# Shaping a minibinder against an acidic helical surface

A methionine lies exposed on a helix of the bacterial nucleoside diphosphate kinase regulator, a nonpolar spot among aspartates and glutamates. This protein is our target, and an 82-residue helical minibinder is modelled across that spot.

Target sequence: MHVENVEPIIVSTLDMDRISELLDTLPVLDKQLEQLEMELDRATIVAPNEMPGDVVTMNSTVTFKLLESGKTMEKTLVYPNEVKSEQDVSVFAPVGSALLGLSVGQKLKWPLPGGNTQTIEIVEISYQPERSGDFSL

Starting binder: SREKVRRLQESLIRLNEAIEEEGDPSNAREHVRRLYRIIDAAKAEGVSLEDILFLAKFFARRANRKFGLGISLEAVARRVAQ

The two are predicted to dock like this:
């Protein structure tokens, strides 16, 4: 079951190119990565310097709330080979792929093992490379 | 505008769905011709060549992986530039 999001996500040309190149290195995509590819296919695509400052991008540090539990988490969204700690989440992991391209205040339903769902709400982006002028990351 | 880019994206999505439904990879030339018609229509509608190339390249990479179509990205770039 893929994650339902009616609005197209917003992704930069740089992030989309890099993610697409990494997807191409995989001989087969599992269902979750196929969903990521479909979301990229319909994404609103912008230049990095035109990225809204309230959108989750690669290398952003994001605070989000798990509405069912009330728990708040902070993660940095990274490429798969750059995960270095529990603060990092890979864009190829289920949570990471769900976060990419969401805006602050946006909610997303996420299926859990066992048939339950989790609603994620983007609360804050404490660091976004594009807002900070870090286009080389 | 974004509406023109959106229509291009939708056309490419529909082409992917049509290829998947037909299930006939031997018809690669017809699928490439369909892609070229989409490119030409987007040019006529006034979508920037940069946007057309970016989206057509993304489509071709996915189509090659998923359906084995063997689309040359260089050929796509030439079609966009014509």
């Amino acid at each position: 079951m893929h994650v339902e999001n009616v609005e197209p996500i917003i992704v930069s040309t740089l992030d989309m190119d890099r993610i697409s190149e990494l997807l191409d290195t995989l001989p087969v995509l599992d269902k979750q990565l196929e969903q990521l590819e479909m979301e990229l296919d319909r994404a609103t695509i912008v230049a990095p310097n035109e990225m809204p400052g309230d959108v989750v991008t690669m290398n952003s540090t994001v605070t989000f709330k798990l509405l069912e539990s009330g728990k708040t988490m902070e993660k940095t969204l990274v490429y798969p080979n750059e995960v270095k700690s529990e603060q990092d989440v890979s864009v190829f992991a289920p949570v990471g792929s769900a976060l990419l391209g969401l805006s602050v205040g946006q909610k997303l339903k996420w299926p859990l093992p066992g048939g339950n769902t989790q609603t994620i709400e983007i609360v804050e982006i404490s660091y976004q490379p594009e807002r900070s002028g870090d286009f080389s990351l | 505008s974004r509406e023109k880019v959106r229509r291009l994206q939708e056309s490419l999505i529909r082409l992917n769905e049509a290829i998947e439904e037909e299930g006939d990879p031997s018809n690669a030339r017809e699928h490439v011709r369909r892609l070229y018609r989409i490119i030409d229509a987007a040019k006529a509608e006034g979508v920037s060549l940069e946007d057309i190339l970016f989206l057509a390249k993304f489509f071709a990479r996915r189509a090659n992986r998923k359906f084995g179509l063997g689309i040359s990205l260089e050929a796509v770039a030439r079609r966009v530039a014509q």

All structures and effects on binding described here are inferred by computation, and none has been measured.

The binder's third helix lays Phe54 and Phe58 against that methionine, target Met16, and extends Arg61, Arg62 and Arg65 toward the target's acidic side chains. Its first helix contributes Gln9 and Ile13. Each step applies several edits to the reference, meaning the best design so far, and is judged against it.

## The third helix and the patch around target Met16

Step 1 makes the edits F54Y, F58N and R62Q, and predicted affinity decreases sharply. In the reference, binder Phe54 rests on target Thr13, Met16, Asp17 and Ile45, while binder Phe58 lies against target Met16, Ser20, Leu40 and Asp41. A small, polar asparagine probably covers this patch poorly, and glutamine cannot keep binder Arg62's salt bridge to target Asp41. The variant has no reliable pose in which to check these ideas.

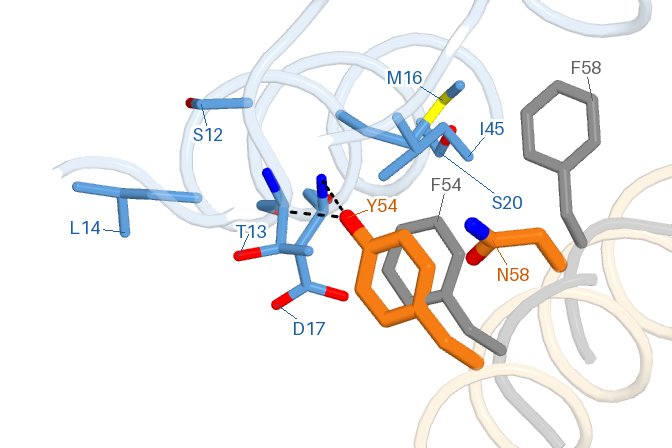
F54Y and F58N near target Thr13, Met16 and Asp17, with old side chains in gray, new ones in orange and target residues in blue. These views use one predicted model apiece and draw its polar contacts as dashes; the text follows the consensus of the predictions, so the two can differ.

Step 2 combines Q9R, F54R, F58R and S72A. Predicted affinity again decreases greatly, and the binder's placement is uncertain. Both phenylalanines give way to flexible, charged side chains, as does binder Gln9, which hydrogen bonds to the backbone of target Asp41 and Ala43. Extra positive charge seems insufficient by itself, even on an acidic surface.

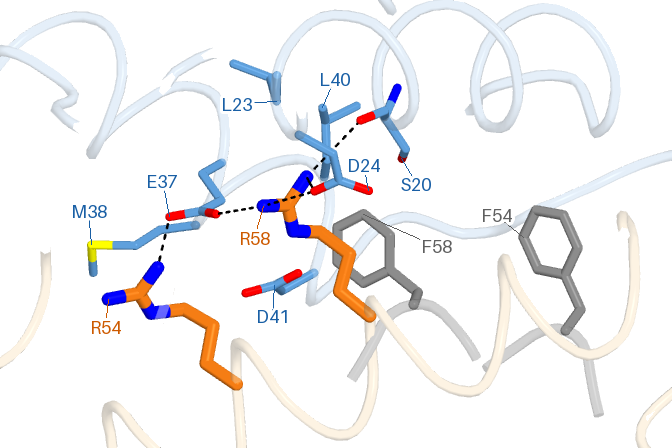
F58R and F54R, with target Ser20, Glu37, Leu40 and Asp41.

With I13N, R62H and R65H, step 3 brings a large decrease in predicted affinity. In the reference, binder Ile13 touches target Asp41 and Arg42, and binder Arg62 and Arg65 between them pair with target Asp41, Asp24 and Glu37. Histidine is shorter than arginine and mostly neutral, so it probably cannot maintain those salt bridges. No dependable pose emerges.

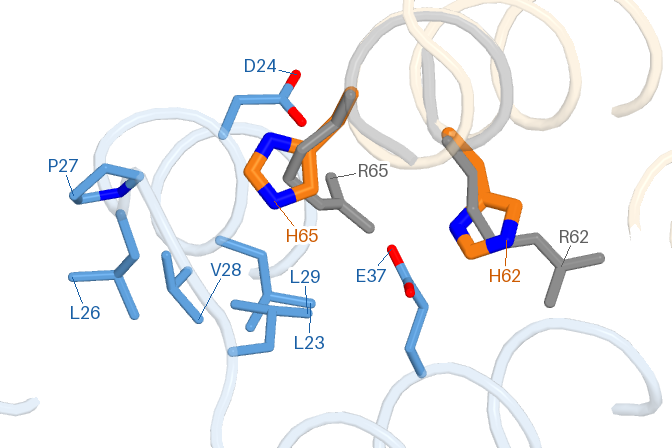
R65H and R62H overlaid on the reference pose, near target Asp24, Leu29 and Glu37.

Step 4 introduces D24S, F54A and K57R, and predicted affinity increases greatly. Binder Ala54 still touches target Thr13 and Asp17, though no longer Met16 or Ile45. Binder Arg57 forms a salt bridge with target Asp17, where lysine had no lasting contact. Binder position 24 has no steady partner before or after.

Elsewhere, binder Val5 and Gln9 settle against target Ile45, and binder Asp51 hydrogen bonds to target Thr13. Removing the bulky ring may let both helices seat more closely, although no single edit can take the credit. All three are carried forward in the new reference.

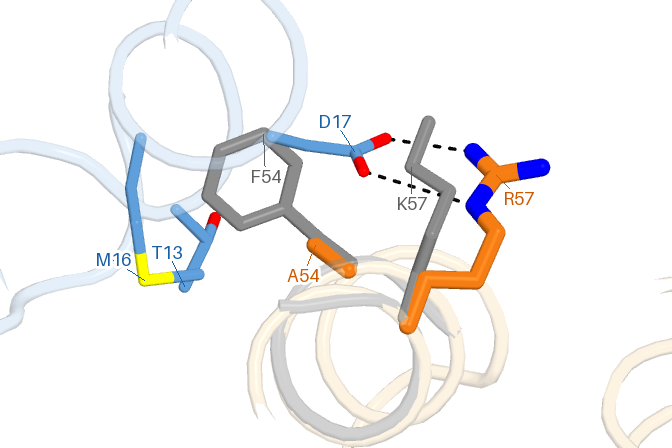
F54A and K57R beside target Thr13, Met16 and Asp17, with the old binder overlaid on the new pose.

## Along the target helix from Thr13 to Asp24

Step 5 tries S1Y, L55R, F58M and R61N. Predicted affinity decreases steeply, with no trustworthy pose. In the reference, binder Leu55 nestles against target Thr13, Met16 and Ile45, while binder Arg61 now pairs with target Asp17 and lies along Ser20, Glu21 and Asp24. Placing a charge in the leucine's largely nonpolar niche, while removing one beside the acids, plausibly mismatches both sites.

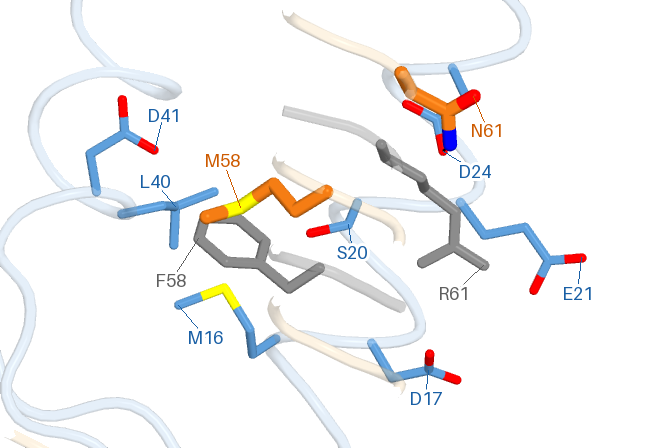
F58M and R61N, with target Met16, Asp17, Ser20 and Asp24.

V5I, R57D, F58R and R62Q make up step 6, where predicted affinity decreases by a wide margin. Aspartate at binder position 57 would face target Asp17, likely turning attraction into repulsion. The binder also gives up the Phe58 ring and the Arg62 charge, and it cannot be placed with confidence.

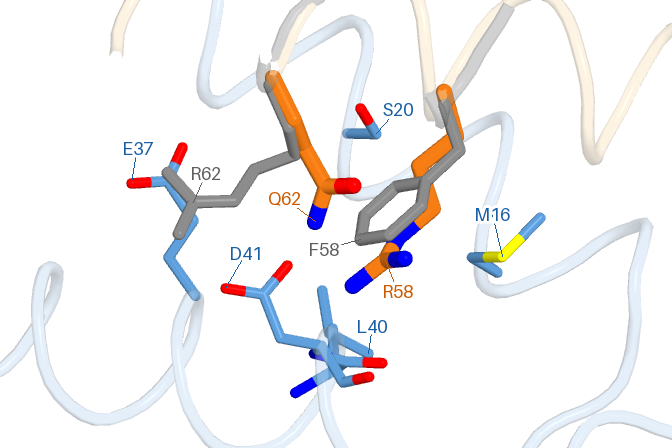
F58R and R62Q overlaid on the reference pose, near target Met16, Glu37 and Asp41.

In step 7, the edits are V5I, A18V, D51N and A54R. Predicted affinity decreases, though less drastically. Binder Arg54 reaches target Met16 and pairs with Asp17, but binder Arg57 loses its own bridge to that aspartate, suggesting that the arginines compete. Binder Asn51 only grazes target Thr13, without the hydrogen bond. Binder positions 5 and 9 lose their packing on target Ile45, and binder Leu55 leaves target Met16. Gains elsewhere, including a bridge from binder Arg61 to target Asp24, apparently do not compensate.

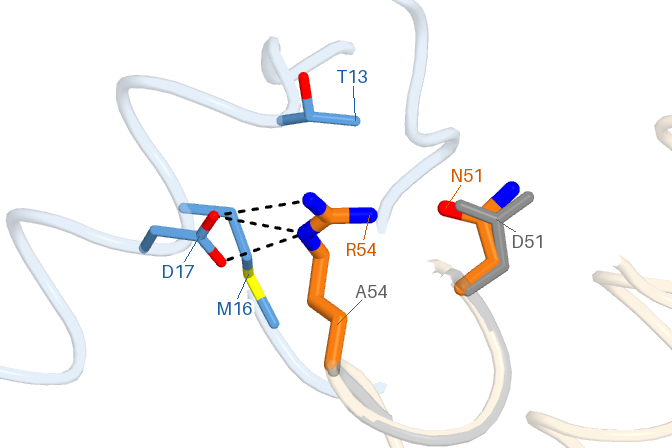
A54R and D51N beside target Thr13, Met16 and Asp17, with the old binder overlaid on the new pose.

Step 8 applies H31T, A41E, F58M and R61Y, giving a large decrease in predicted affinity and no settled pose. Binder positions 31 and 41 have no regular contact with the target, so suspicion falls on the other edits. Methionine is nonpolar but lacks phenylalanine's rigid, flat face, and tyrosine cannot form a salt bridge with target Asp17.

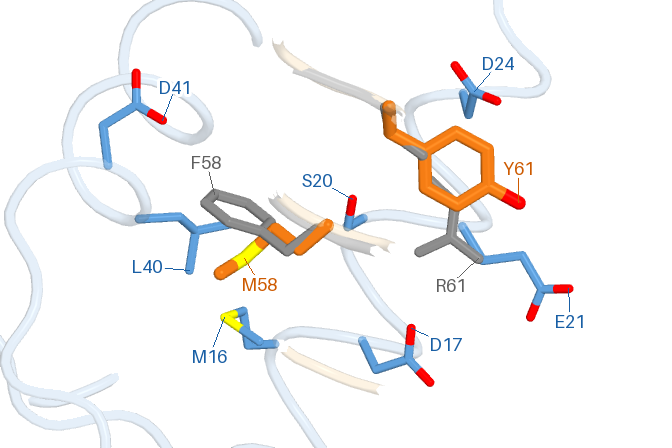
F58M and R61Y overlaid on the reference pose, near target Met16, Asp17 and Ser20.

## The target strand at Ile45 and the neighboring helices

Step 9 brings together S1F, V5I, Q9Y and L55N. Predicted affinity decreases strongly. Binder Val5, Gln9 and Leu55 all meet target Ile45 in the reference, and Gln9 also hydrogen bonds to the backbone of target Ala43 and Ile45. Tyrosine may be too bulky to stand in for that amide, and asparagine too polar to replace the leucine, but the variant's pose is too uncertain to tell.

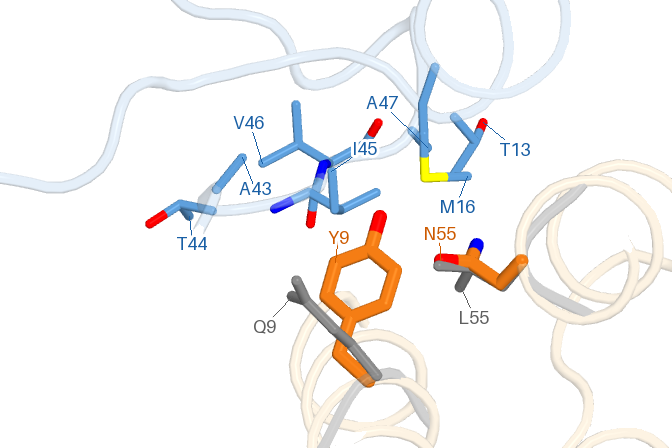
Q9Y and L55N overlaid on the reference pose, near target Met16, Ala43 and Ile45.

After V5H, R57Y and F58T in step 10, predicted affinity decreases sharply. No reliable complex is found, but the reference suggests several costs. Histidine brings polarity against target Ile45, tyrosine offers no charge to target Asp17, and threonine is probably too short to span target Met16 and Leu40.

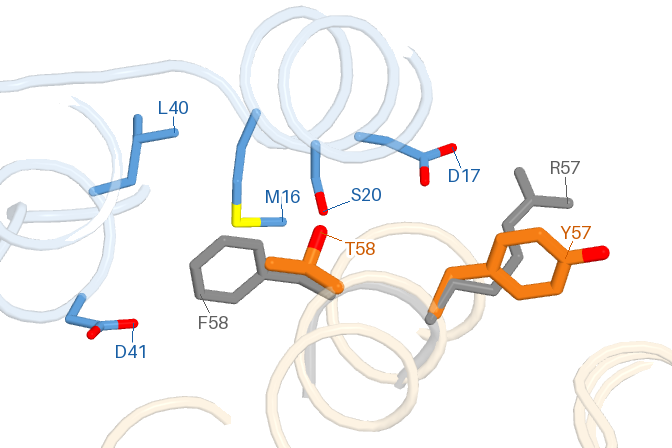
F58T and R57Y overlaid on the reference pose, near target Met16, Asp17 and Leu40.

Step 11 tests R6V, F58W and R62Q. The decrease in predicted affinity is large, and the pose is unresolved. Binder Arg6 only brushes target Thr44 and Ile45 in the reference. Tryptophan keeps binder position 58 aromatic but may be too large there. Equally, losing binder Arg62's salt bridges to target Glu37 and Asp41 could account for the result.

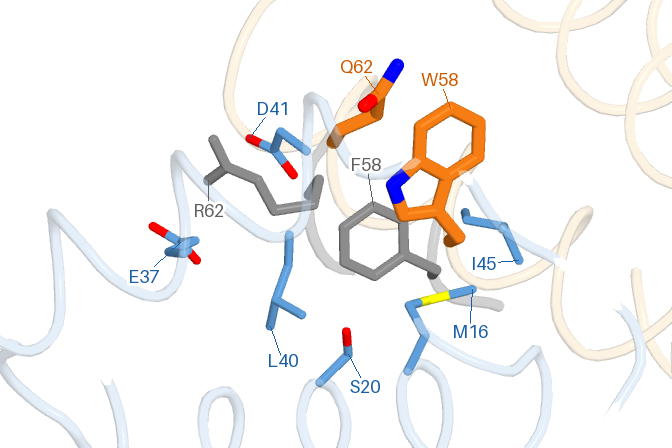
F58W and R62Q, with target Met16, Glu37, Leu40 and Asp41.

For step 12, the edits are R2E, A54R and F58R, and predicted affinity decreases greatly. Here the new contacts can be read. Binder Arg54 pairs with target Asp17, while binder Arg58 pairs with target Asp41 and hydrogen bonds to Ser20 and the Glu37 backbone. However, binder position 2 leaves target Glu50, binder Val5 and Gln9 no longer rest on target Ile45, and binder Asp51 loses its hydrogen bond to target Thr13. The new polar contacts may not repay these losses or the cost of holding a charge against target Met16 and Leu40.

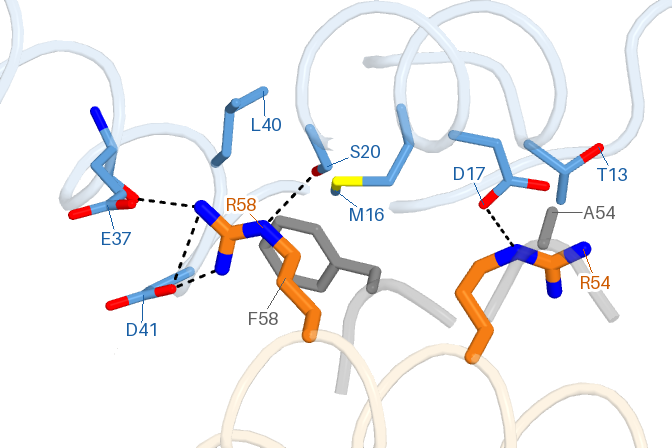
F58R and A54R, with target Met16, Asp17, Ser20 and Asp41.

## The rim of the interface and its surroundings

Step 13 consists of Q9M, A54L, F58N and R65L. Predicted affinity decreases heavily, leaving no credible pose. In the reference, binder Arg65 hydrogen bonds to the backbone of target Leu23 and Leu26, leans on Leu29 and pairs with Glu37. Leucine could preserve only the nonpolar part of that role. Methionine likewise lacks the amide of binder Gln9, and the loss of the Phe58 ring probably adds to the cost.

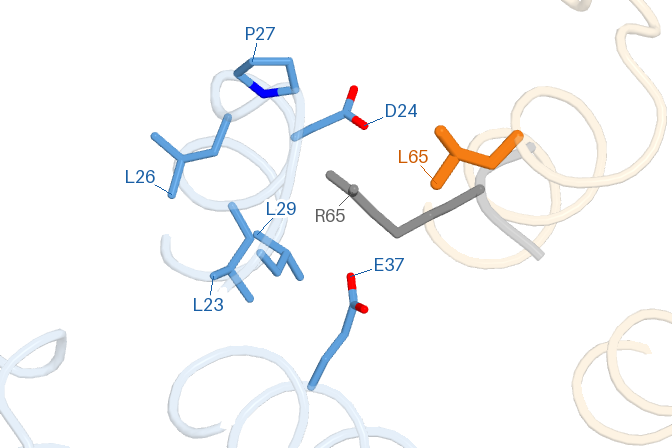
R65L overlaid on the reference pose, near target Leu23, Leu26, Leu29 and Glu37.

S1T, R2K, A54E and R61L follow in step 14, with a steep decrease in predicted affinity. Glutamate at binder position 54 would sit next to target Asp17 just as binder Arg61's counterbalancing charge disappears. Repulsion is a reasonable explanation, though there is no firm pose to support it.

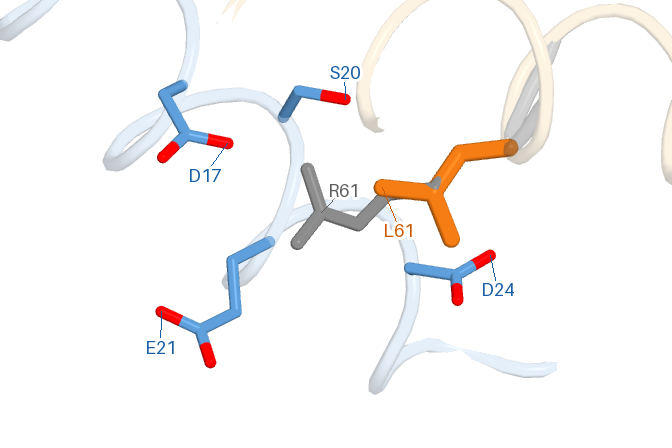
R61L overlaid on the reference pose, near target Asp17, Ser20, Glu21 and Asp24.

Step 15 joins V5I, R57G, F58N and R62Q. Predicted affinity decreases greatly, and the binding geometry is unclear. The edits remove the ring over target Met16 along with charges facing target Asp17, Glu37 and Asp41. Glycine may also loosen the binder's third helix.

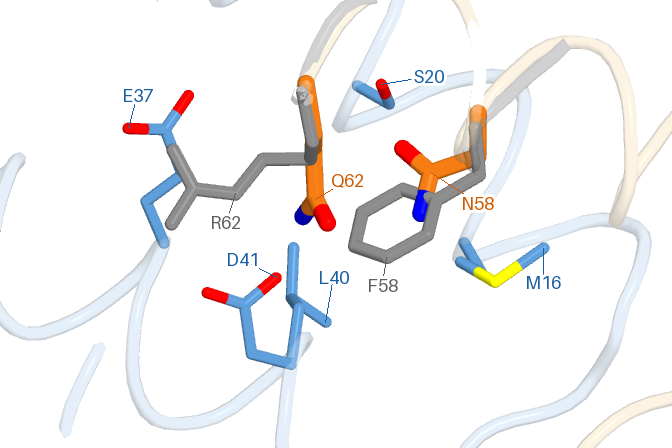
F58N and R62Q overlaid on the reference pose, near target Met16, Glu37 and Asp41.

Step 16 makes the edits E21A, R29E, H31T and V47A, and predicted affinity increases greatly. None of these binder positions has a steady target contact before or after, so the contacts do not explain the gain. An effect on the binder's own fold or charge distribution is possible. All four edits pass into the new reference.

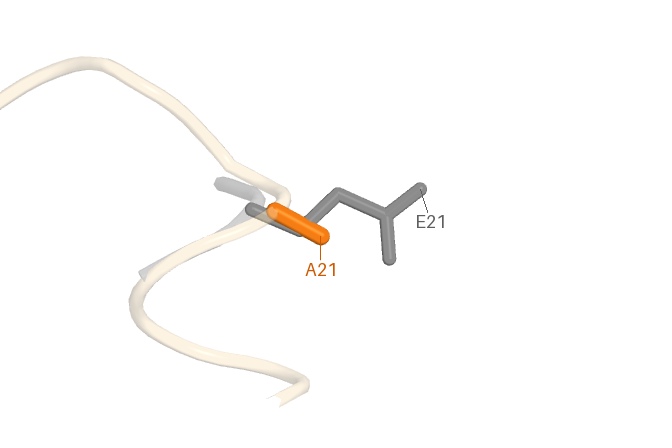
E21A on the binder, with no target residue close enough to be drawn.

With R2Y, Q9V and R61Y in step 17, predicted affinity decreases sharply, and the pose shifts. Binder Tyr2 touches target Glu50 without the earlier backbone hydrogen bond. Binder Val9 scarcely reaches target Ile45 and loses the bond to Ala43. Binder Tyr61 trades target Asp17 for a hydrogen bond to Glu37. Binder Val5 also leaves target Ile45, and binder Arg65 releases the backbone of target Leu23 and Leu26, suggesting that the replaced residues help keep the helices aligned.

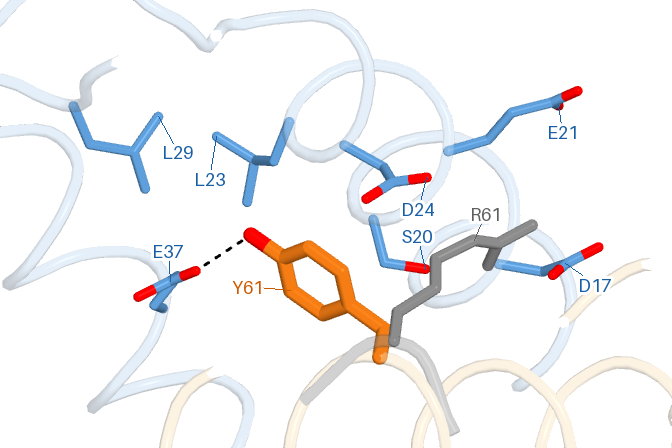
R61Y, with target Asp17, Leu23, Asp24 and Glu37.

## The interface as a whole

The best design is the reference from step 16, carrying E21A, D24S, R29E, H31T, V47A, F54A and K57R. Its predicted affinity is far higher than that of the starting binder, and its interface is modelled with confidence.

Final binder: SREKVRRLQESLIRLNEAIEAEGSPSNAEETVRRLYRIIDAAKAEGASLEDILALARFFARRANRKFGLGISLEAVARRVAQ

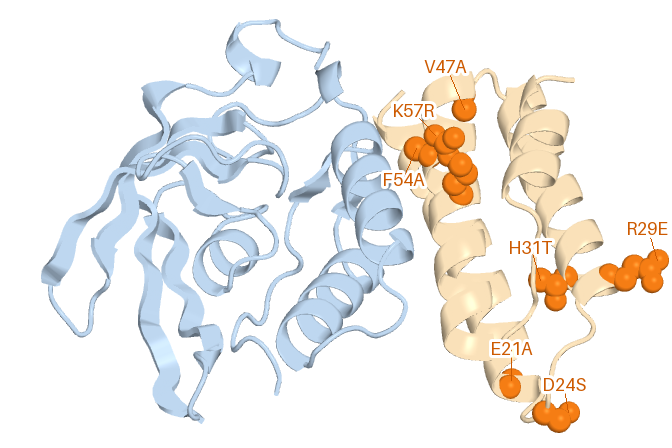
The final complex, with the target in pale blue, the binder in pale orange and side chains that differ from the start as orange spheres.

Because the edits always come in groups, preferences at individual positions remain inferences. The predictions favor a nonpolar center, with binder Phe58 over target Met16 and Leu40, and binder Leu55 against target Met16 and Ile45. Beside it, they favor a small alanine at binder position 54 and an aspartate at 51 that hydrogen bonds to target Thr13.

Around that center, they favor well-placed arginines: binder Arg57 and Arg61 for target Asp17, binder Arg62 for target Glu37 and Asp41, and binder Arg65 for target Glu37 and the backbone at Leu23 and Leu26. On the binder's first helix, Val5 and Gln9 cover target Ile45, while Gln9 and Arg2 hydrogen bond to the target's backbone.

The predictions disfavor designs that replace binder Phe58, put polar side chains at 55, restore bulk at 54, or give up Gln9 or the interface arginines. They favor positive charge where it meets the target's acidic rim, with the patch around target Met16 kept under nonpolar side chains.